Designing a minibinder for an archaeal phosphohistidine phosphatase

Target: MATRLIVMRHAKSSFLDGQQEDFERPLNEQGQKDAIMIGNQLLNLGWKPDIVMVSPSMRTMETLNLMGEEFIKTKCVTDSELYLADLYTLEDCVNKAPDDATTLLLGHNPGIEILVSSLSGQYRIMKEAYTALFKKSTENWMLEDILTPR

Starting binder: MSLREAFLASFPDLDEEEILWLESALAIQEKRAARYKAAGRDAESLEAQIELIRDTLEERRRYFGEEGRR

Here is the predicted structure of the unmutated complex.
């Protein structure tokens, strides 16, 4: 059984009005479509998560929920620290990812983009819904692909 | 390509919602950094992220020509 990590930025959102807190911003229509598409792409590739680590914000939770039933029913760990998490917090999550399992880490930029760049050893662009797929090789993570919504 | 260039490229639409988000994110992260420091937690990674957000916000404000919004 391979050890795999999915590092994902939430799908596209927008401000609905001036009274909305950032934590409560929902996905927009395009973001909803993109979340569904990424969920389907992951399942088609056989990258079903065994555990999800997700920020508790509206847009990250809506992204997860729209990715489909297989993601909704997966063991989910949330923590307020994951909301707009910095690199060190995200690295701690990666270090806790179980061996011989697929872990989905779903969060926010710039932390997610910095993490993907750090793990791959190369600067990477992570737009909304972008989803980096890593396999663990010995003691290092090897970037296999970055999925994009299409 | 630098880290800032990668972060800037992650906003491909070049719209004013990016400014609102950057301003909101900056405020939230500065409060979190203050809490980390008060609790004796290492804020180095968080402060690096704040600097990235601040620099990006200044670049976007110049691009859209928005004044008085800080």
């Amino acid at each position: 059984m391979a050890t795999r990590l999915i590092v994902m930025r939430h799908a596209k959102s927008s401000f609905l009005d001036g009274q909305q807190e950032d934590f409560e911003r929902p996905l927009n229509e395009q973001g909803q479509k993109d979340a569904i598409m990424i969920g389907n792409q992951l399942l088609n590739l056989g990258w079903k998560p065994d555990i999800v680590m997700v920020s508790p914000s509206m847009r990250t939770m809506e992204t997860l929920n729209l990715m489909g039933e297989e993601f909704i029913k997966t063991k989910c760990v949330t923590d307020s620290e994951l909301y707009l998490a910095d690199l060190y917090t995200l690295e701690d999550c990666v270090n806790k990812a179980p061996d011989d399992a697929t872990t989905l880490l779903l969060g926010h930029n710039p932390g997610i983009e910095i993490l993907v760049s750090s793990l791959s050893g190369q600067y990477r662009i992570m737009k909304e819904a972008y989803t980096a797929l890593f396999k663990k090789s010995t003691e290092n993570w090897m970037l296999e692909d970055i999925l994009t919504p299409r | 390509m630098s880290l800032r260039e990668a972060f800037l490229a992650s906003f491909p639409d070049l719209d004013e919602e990016e400014i609102l988000w950057l301003e909101s994110a900056l405020a939230i992260q500065e409060k979190r950094a203050a809490r980390y420091k008060a609790a004796g937690r290492d804020a180095e990674s968080l402060e690096a992220q704040i600097e990235l957000i601040r620099d990006t916000l200044e670049e976007r404000r110049r691009y859209f020509g928005e004044e008085g919004r800080r």

Every structure and binding outcome here is computed, not measured.

1. Q: What does E16R+E66P do to the starting binder? A: Predicted binding is weaker, so the start remains the current lead. Neither position, in helix 2 and a loop respectively, holds a steady contact before or after. Binder Q49 loses its hydrogen bond to the backbone of target G111, but the contacts offer no direct explanation.

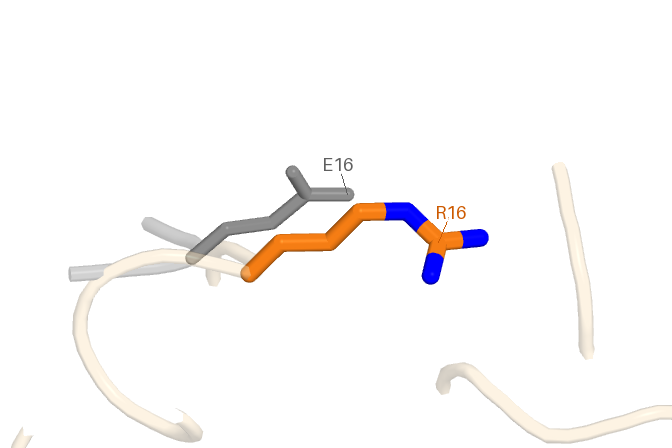
E16R, with no target residue near enough to draw; close-ups show old side chains gray, new ones orange and target residues blue. These views use one predicted model apiece and draw its polar contacts as dashes; the description keeps to bonds found in a majority of the models.

2. Q: How does Q29M+E66P fare? A: The modelled interface is about as good, and the current lead stays. In binder helix 2, Q29 hydrogen-bonds to the backbone of target L84, whereas methionine only grazes that residue. P66 again makes no steady contact. New contacts from binder Q49 to target L87 and I114 may compensate.

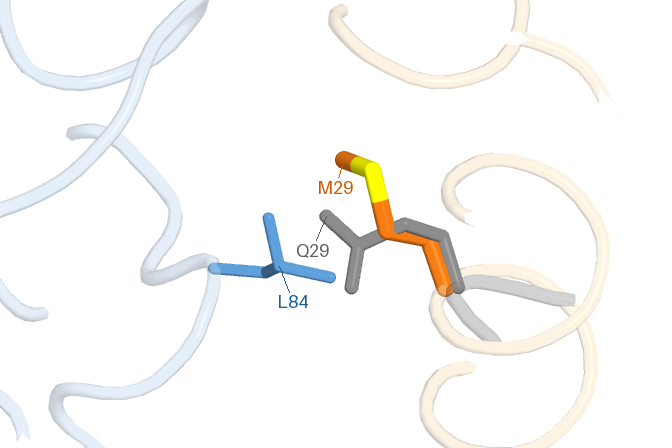
Q29M beside target L84.

3. Q: What about Q29N+R32I, both in helix 2? A: Predicted binding is far weaker, with no reliable placement of the binder. Binder Q29 and R32 had hydrogen-bonded to the target backbone at L84, and R32 also at Y83. Asparagine is shorter and isoleucine's side chain cannot hydrogen-bond, so both anchors may be gone.

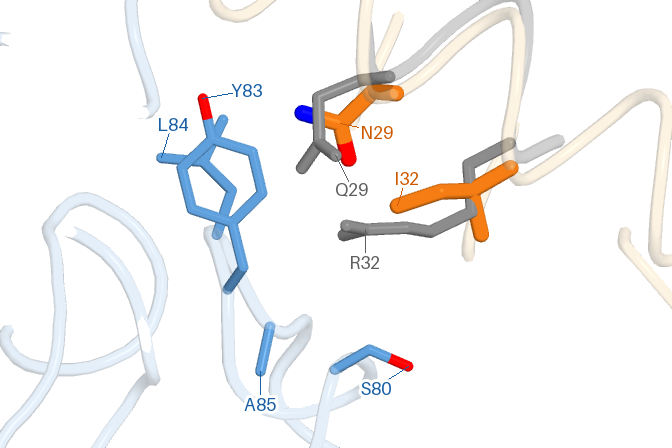
R32I and Q29N overlaid on the earlier pose, near target Y83 and L84.

4. Q: What happens with W21D+S24I in helix 2? A: Predicted binding is essentially unchanged, and neither substitution is kept. Binder W21 had packed against target N109. In a shifted pose, D21 forms salt bridges with target R9 and R25 but sits near acidic D22 and E128, so attraction and repulsion may cancel. Binder I24 packs against target D22, which serine only brushed.

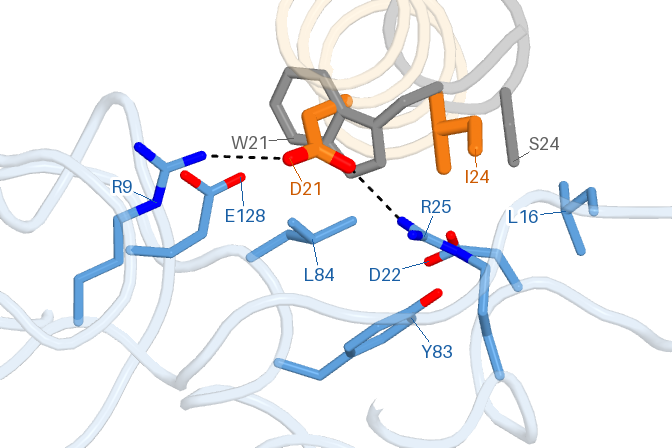
W21D and S24I with target R9, D22, R25 and E128.

5. Q: And L20R+W21D? A: The modelled interface holds level, leaving the current lead in place. Binder R20 packs against target F15 as leucine did, plausibly through its long aliphatic stem. The pose shifts, and binder D21 again pairs with target R9 and R25 while lying near like-charged E128.

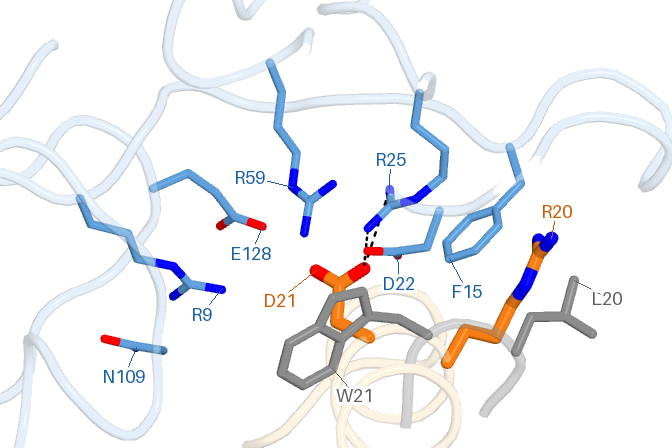
W21D and L20R with target R9, F15, R25 and E128.

6. Q: What follows from L20N+S45V? A: The variant is predicted to bind much worse and has no dependable pose. Binder S45, in helix 3, had hydrogen-bonded to target D86 and the backbone of L87 and Y88; valine lacks its hydroxyl. Asparagine at binder position 20 also offers target F15 less nonpolar surface. Either could be responsible.

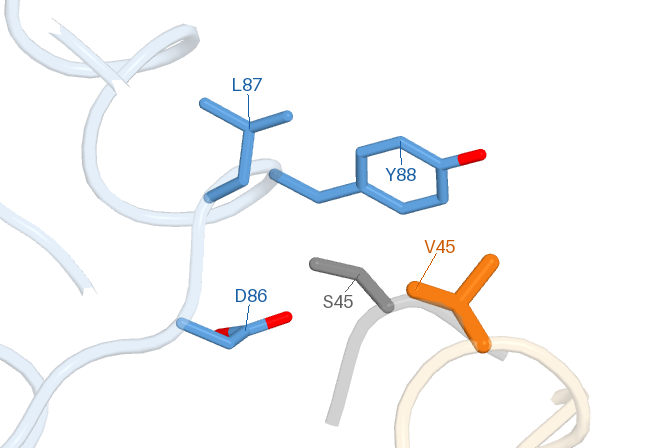
S45V overlaid on the earlier pose, with target D86, L87 and Y88.

7. Q: How does R32H+D42I do? A: The modelled interface deteriorates sharply, and the binder's position becomes uncertain. Histidine probably cannot reach the backbone of target Y83 and L84 as arginine does. Binder loop residue D42 only skimmed target Y88, making R32H the likelier cause.

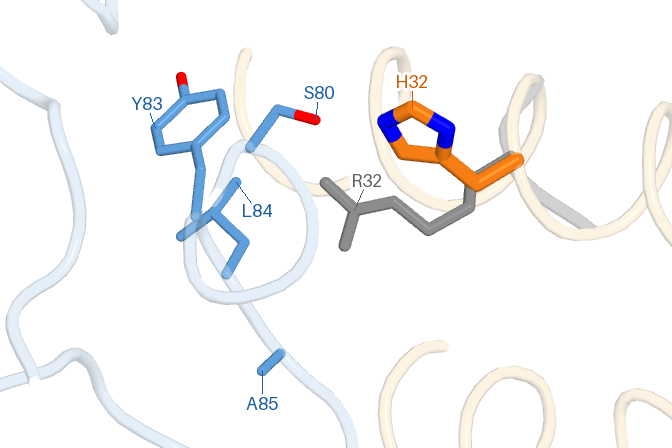
R32H overlaid on the earlier pose, near target Y83 and L84.

8. Q: What comes of L3V+F11E+R32Y+Q49R? A: Predicted binding is far weaker, and no trustworthy pose emerges. In helix 1, binder L3 had packed against target I114 and Y123, while F11 grazed target R9. Binder Q49, in helix 3, had fitted against target D86, P110 and G111, where arginine may be too large. R32's backbone bonds are also at stake, so blame cannot be assigned.

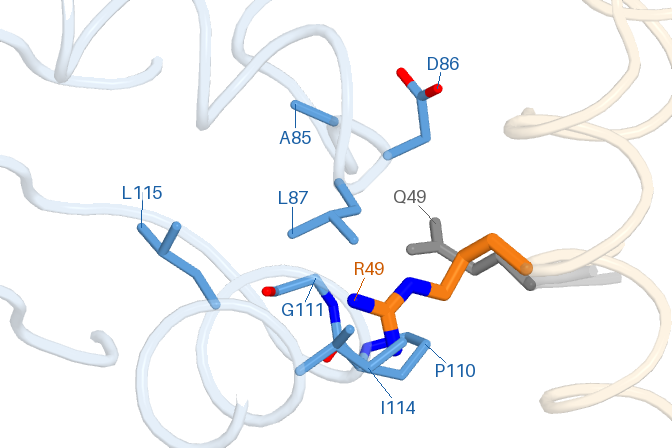
Q49R overlaid on the earlier pose, among target D86, P110 and G111.

9. Q: What is the effect of I19A+L20R+L22R+T56W? A: The modelled interface improves, and this variant becomes the current lead. In binder helix 2, R22 forms a salt bridge with target E113 where leucine had no steady contact, and R20 still packs against target F15. Binder positions 19 and 56 lack steady contacts throughout. The pose shifts, bringing binder A6 and F7 onto target Y123. The charge pair plausibly helps, though it is not tested alone.

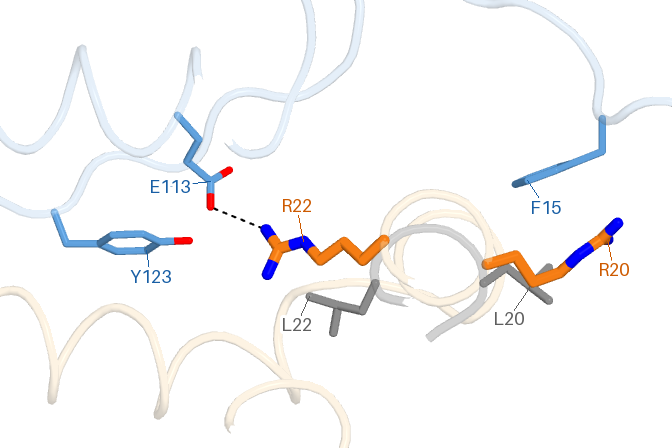
L20R and L22R with target F15, E113 and Y123, the old binder overlaid on the new pose.

10. Q: What does I53T do in helix 3? A: Predicted binding is stronger, and the current lead now includes T53. Isoleucine packed against target P110, which threonine scarcely reaches. Binder F7 now packs there, while binder L3 gains target S117 and binder A25 gains target L84. The smaller side chain may let its neighbors settle closer.

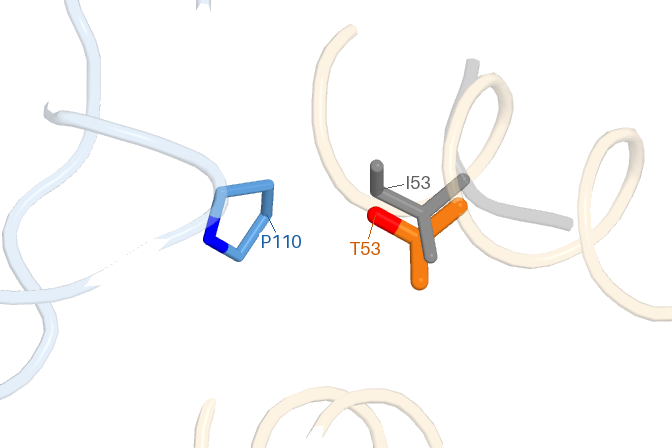
I53T beside target P110.

11. Q: How does Y36E+S45P compare? A: It is predicted to bind worse and is dropped. Binder Y36, in helix 2, had hydrogen-bonded to target E81. Glutamate makes no steady contact and may repel that acid, and binder R41 loses its salt bridge to it. Binder P45 packs against target Y88 but gives up serine's hydrogen bonds to target D86 and Y88.

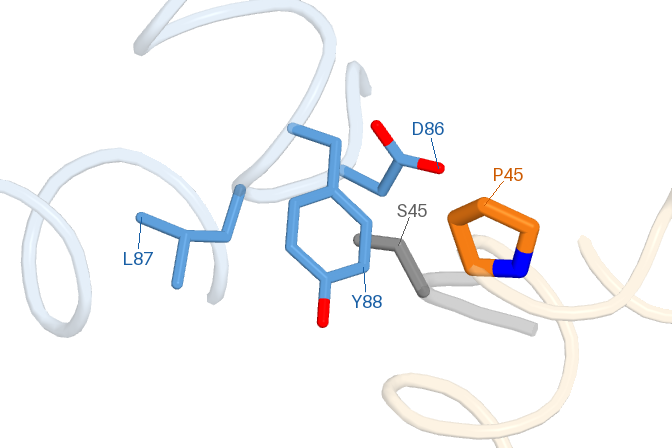
S45P with target D86, L87 and Y88.

12. Q: What about E17D+R22L in helix 2? A: The modelled interface deteriorates greatly. Binder L22 cannot keep the salt bridge to target E113, and binder L3 and F7 lose some packing. Binder D17 leaves the vicinity of acidic target E128 and just brushes target F15. Since that should ease repulsion, the lost bridge is the more plausible cause.

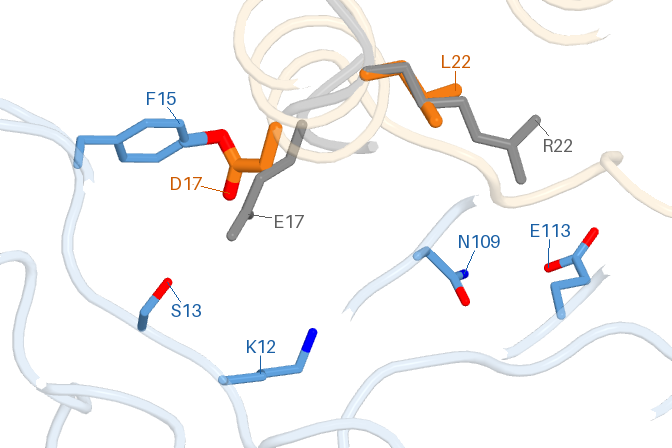
E17D and R22L with target K12, F15 and E113.

13. Q: What happens with A6Q+F7K+Q29M+Q49R? A: Predicted binding is much weaker, without a reliable pose. Binder A6 had rested on target Y123, and F7 on target P110, I114 and Y123, a largely nonpolar patch that should disfavor lysine. Q29M was tolerated earlier, whereas Q49R appears in a second variant that cannot be placed. F7K and Q49R are suspects, but neither is isolated.

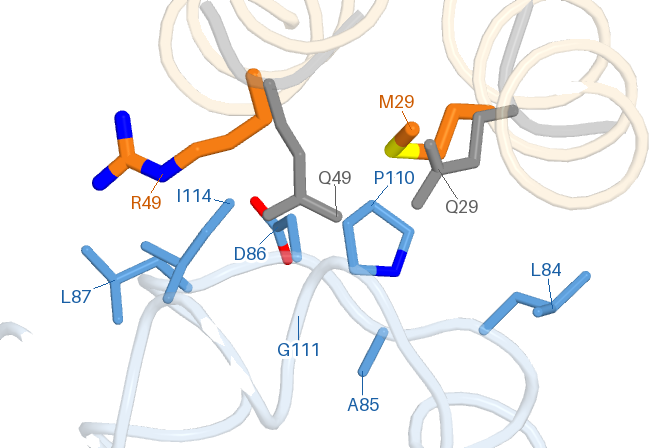
Q49R and Q29M overlaid on the earlier pose, with target L84, D86, P110 and I114.

14. Q: How does S10L+L46N fare? A: The variant is predicted to bind far worse, with no settled pose. Binder S10, in helix 1, had hydrogen-bonded to target Y123, which leucine's side chain cannot do. Binder L46, in helix 3, had packed against target D86, and the more polar asparagine may fit poorly there.

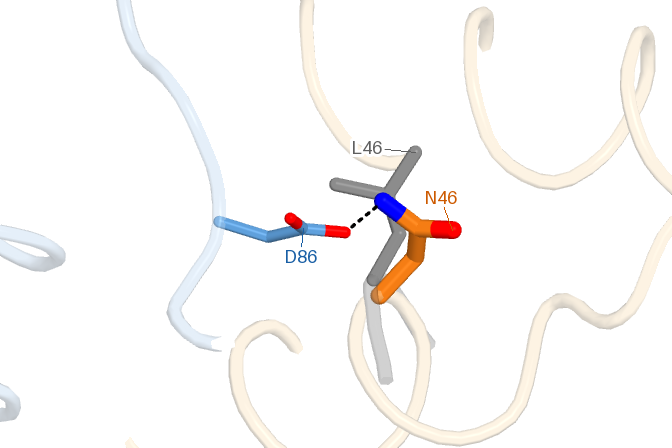
L46N beside target D86.

15. Q: What does S24I+Y36W do in helix 2? A: Predicted binding is stronger, making this the current lead. Binder I24 packs against target F15 and D22, where serine only brushed D22. Binder W36 trades tyrosine's hydrogen bond to target E81 for light contact with target E81, D86 and T89. The added packing may explain the gain, although S24I brought no net benefit alongside W21D in the earlier design.

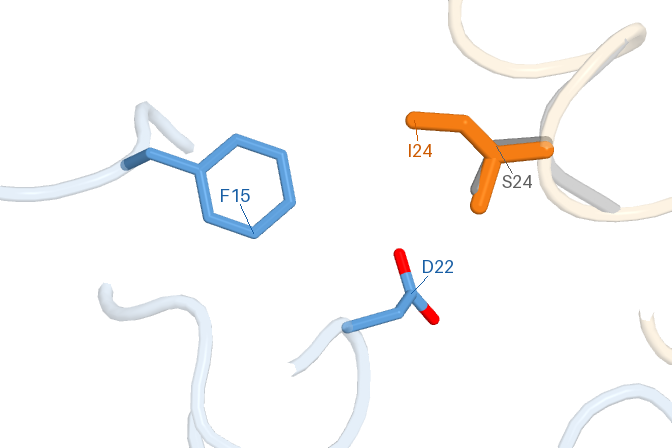
S24I with target F15 and D22.

16. Q: What results from A6Q+F7L in helix 1? A: Predicted binding barely changes, and the current lead stands. Binder Q6 adds a hydrogen bond to the backbone of target Y123, while binder S10 loses its bond to that residue. Binder L7 keeps target I114 and Y123 but loses P110. These gains and losses appear to balance.

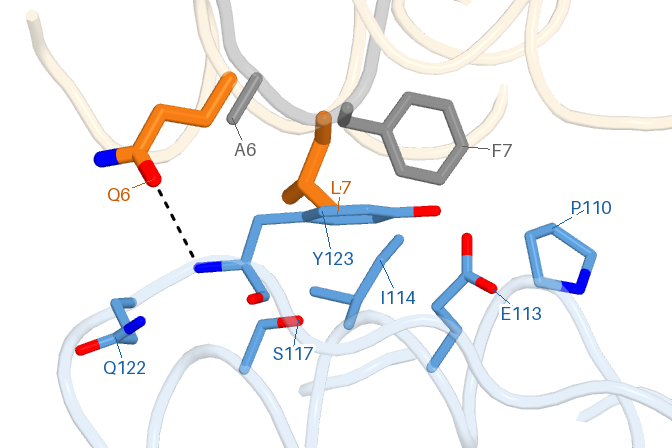
F7L and A6Q with target P110, I114 and Y123.

The best design is variant 15, carrying I19A+L20R+L22R+S24I+Y36W+I53T+T56W. Its modelled interface is confident, and it is predicted to bind far better than the start.

Final binder: MSLREAFLASFPDLDEEEARWREIALAIQEKRAARWKAAGRDAESLEAQIELTRDWLEERRRYFGEEGRR

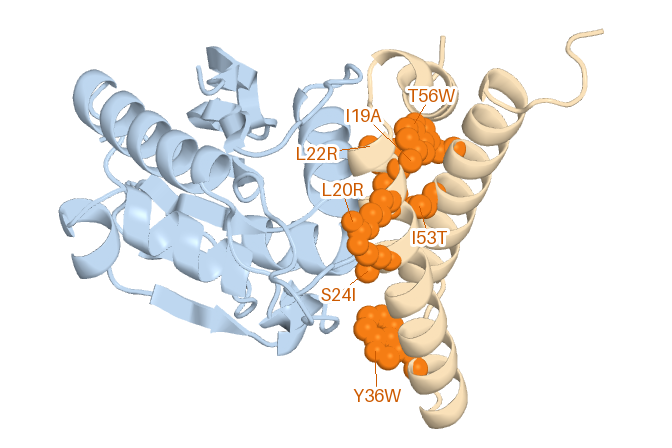
The final complex, target pale blue and binder pale orange, with side chains that differ from the start as orange spheres.

What does this target want? The predictions favor nonpolar side chains at binder positions 3 and 7 against the target surface around I114 and Y123, with a smaller threonine at 53. They also favor binder W21, I24, A25, I28 and L46 packing along target F15, D22, Y83, L84 and D86.

Among polar residues, the predictions favor arginine at binder position 22 opposite target E113, and R41 opposite target E81. Binder R32, S45 and Q49 supply hydrogen bonds along target residues 83 to 88, and every variant replacing one of them has weaker predicted binding. Binder positions 6, 20 and 29 appear more tolerant.

The predictions argue against losing those polar anchors, placing lysine at binder position 7, or facing target E81 with an acid. Each warning comes from combined substitutions, so individual blame remains an inference.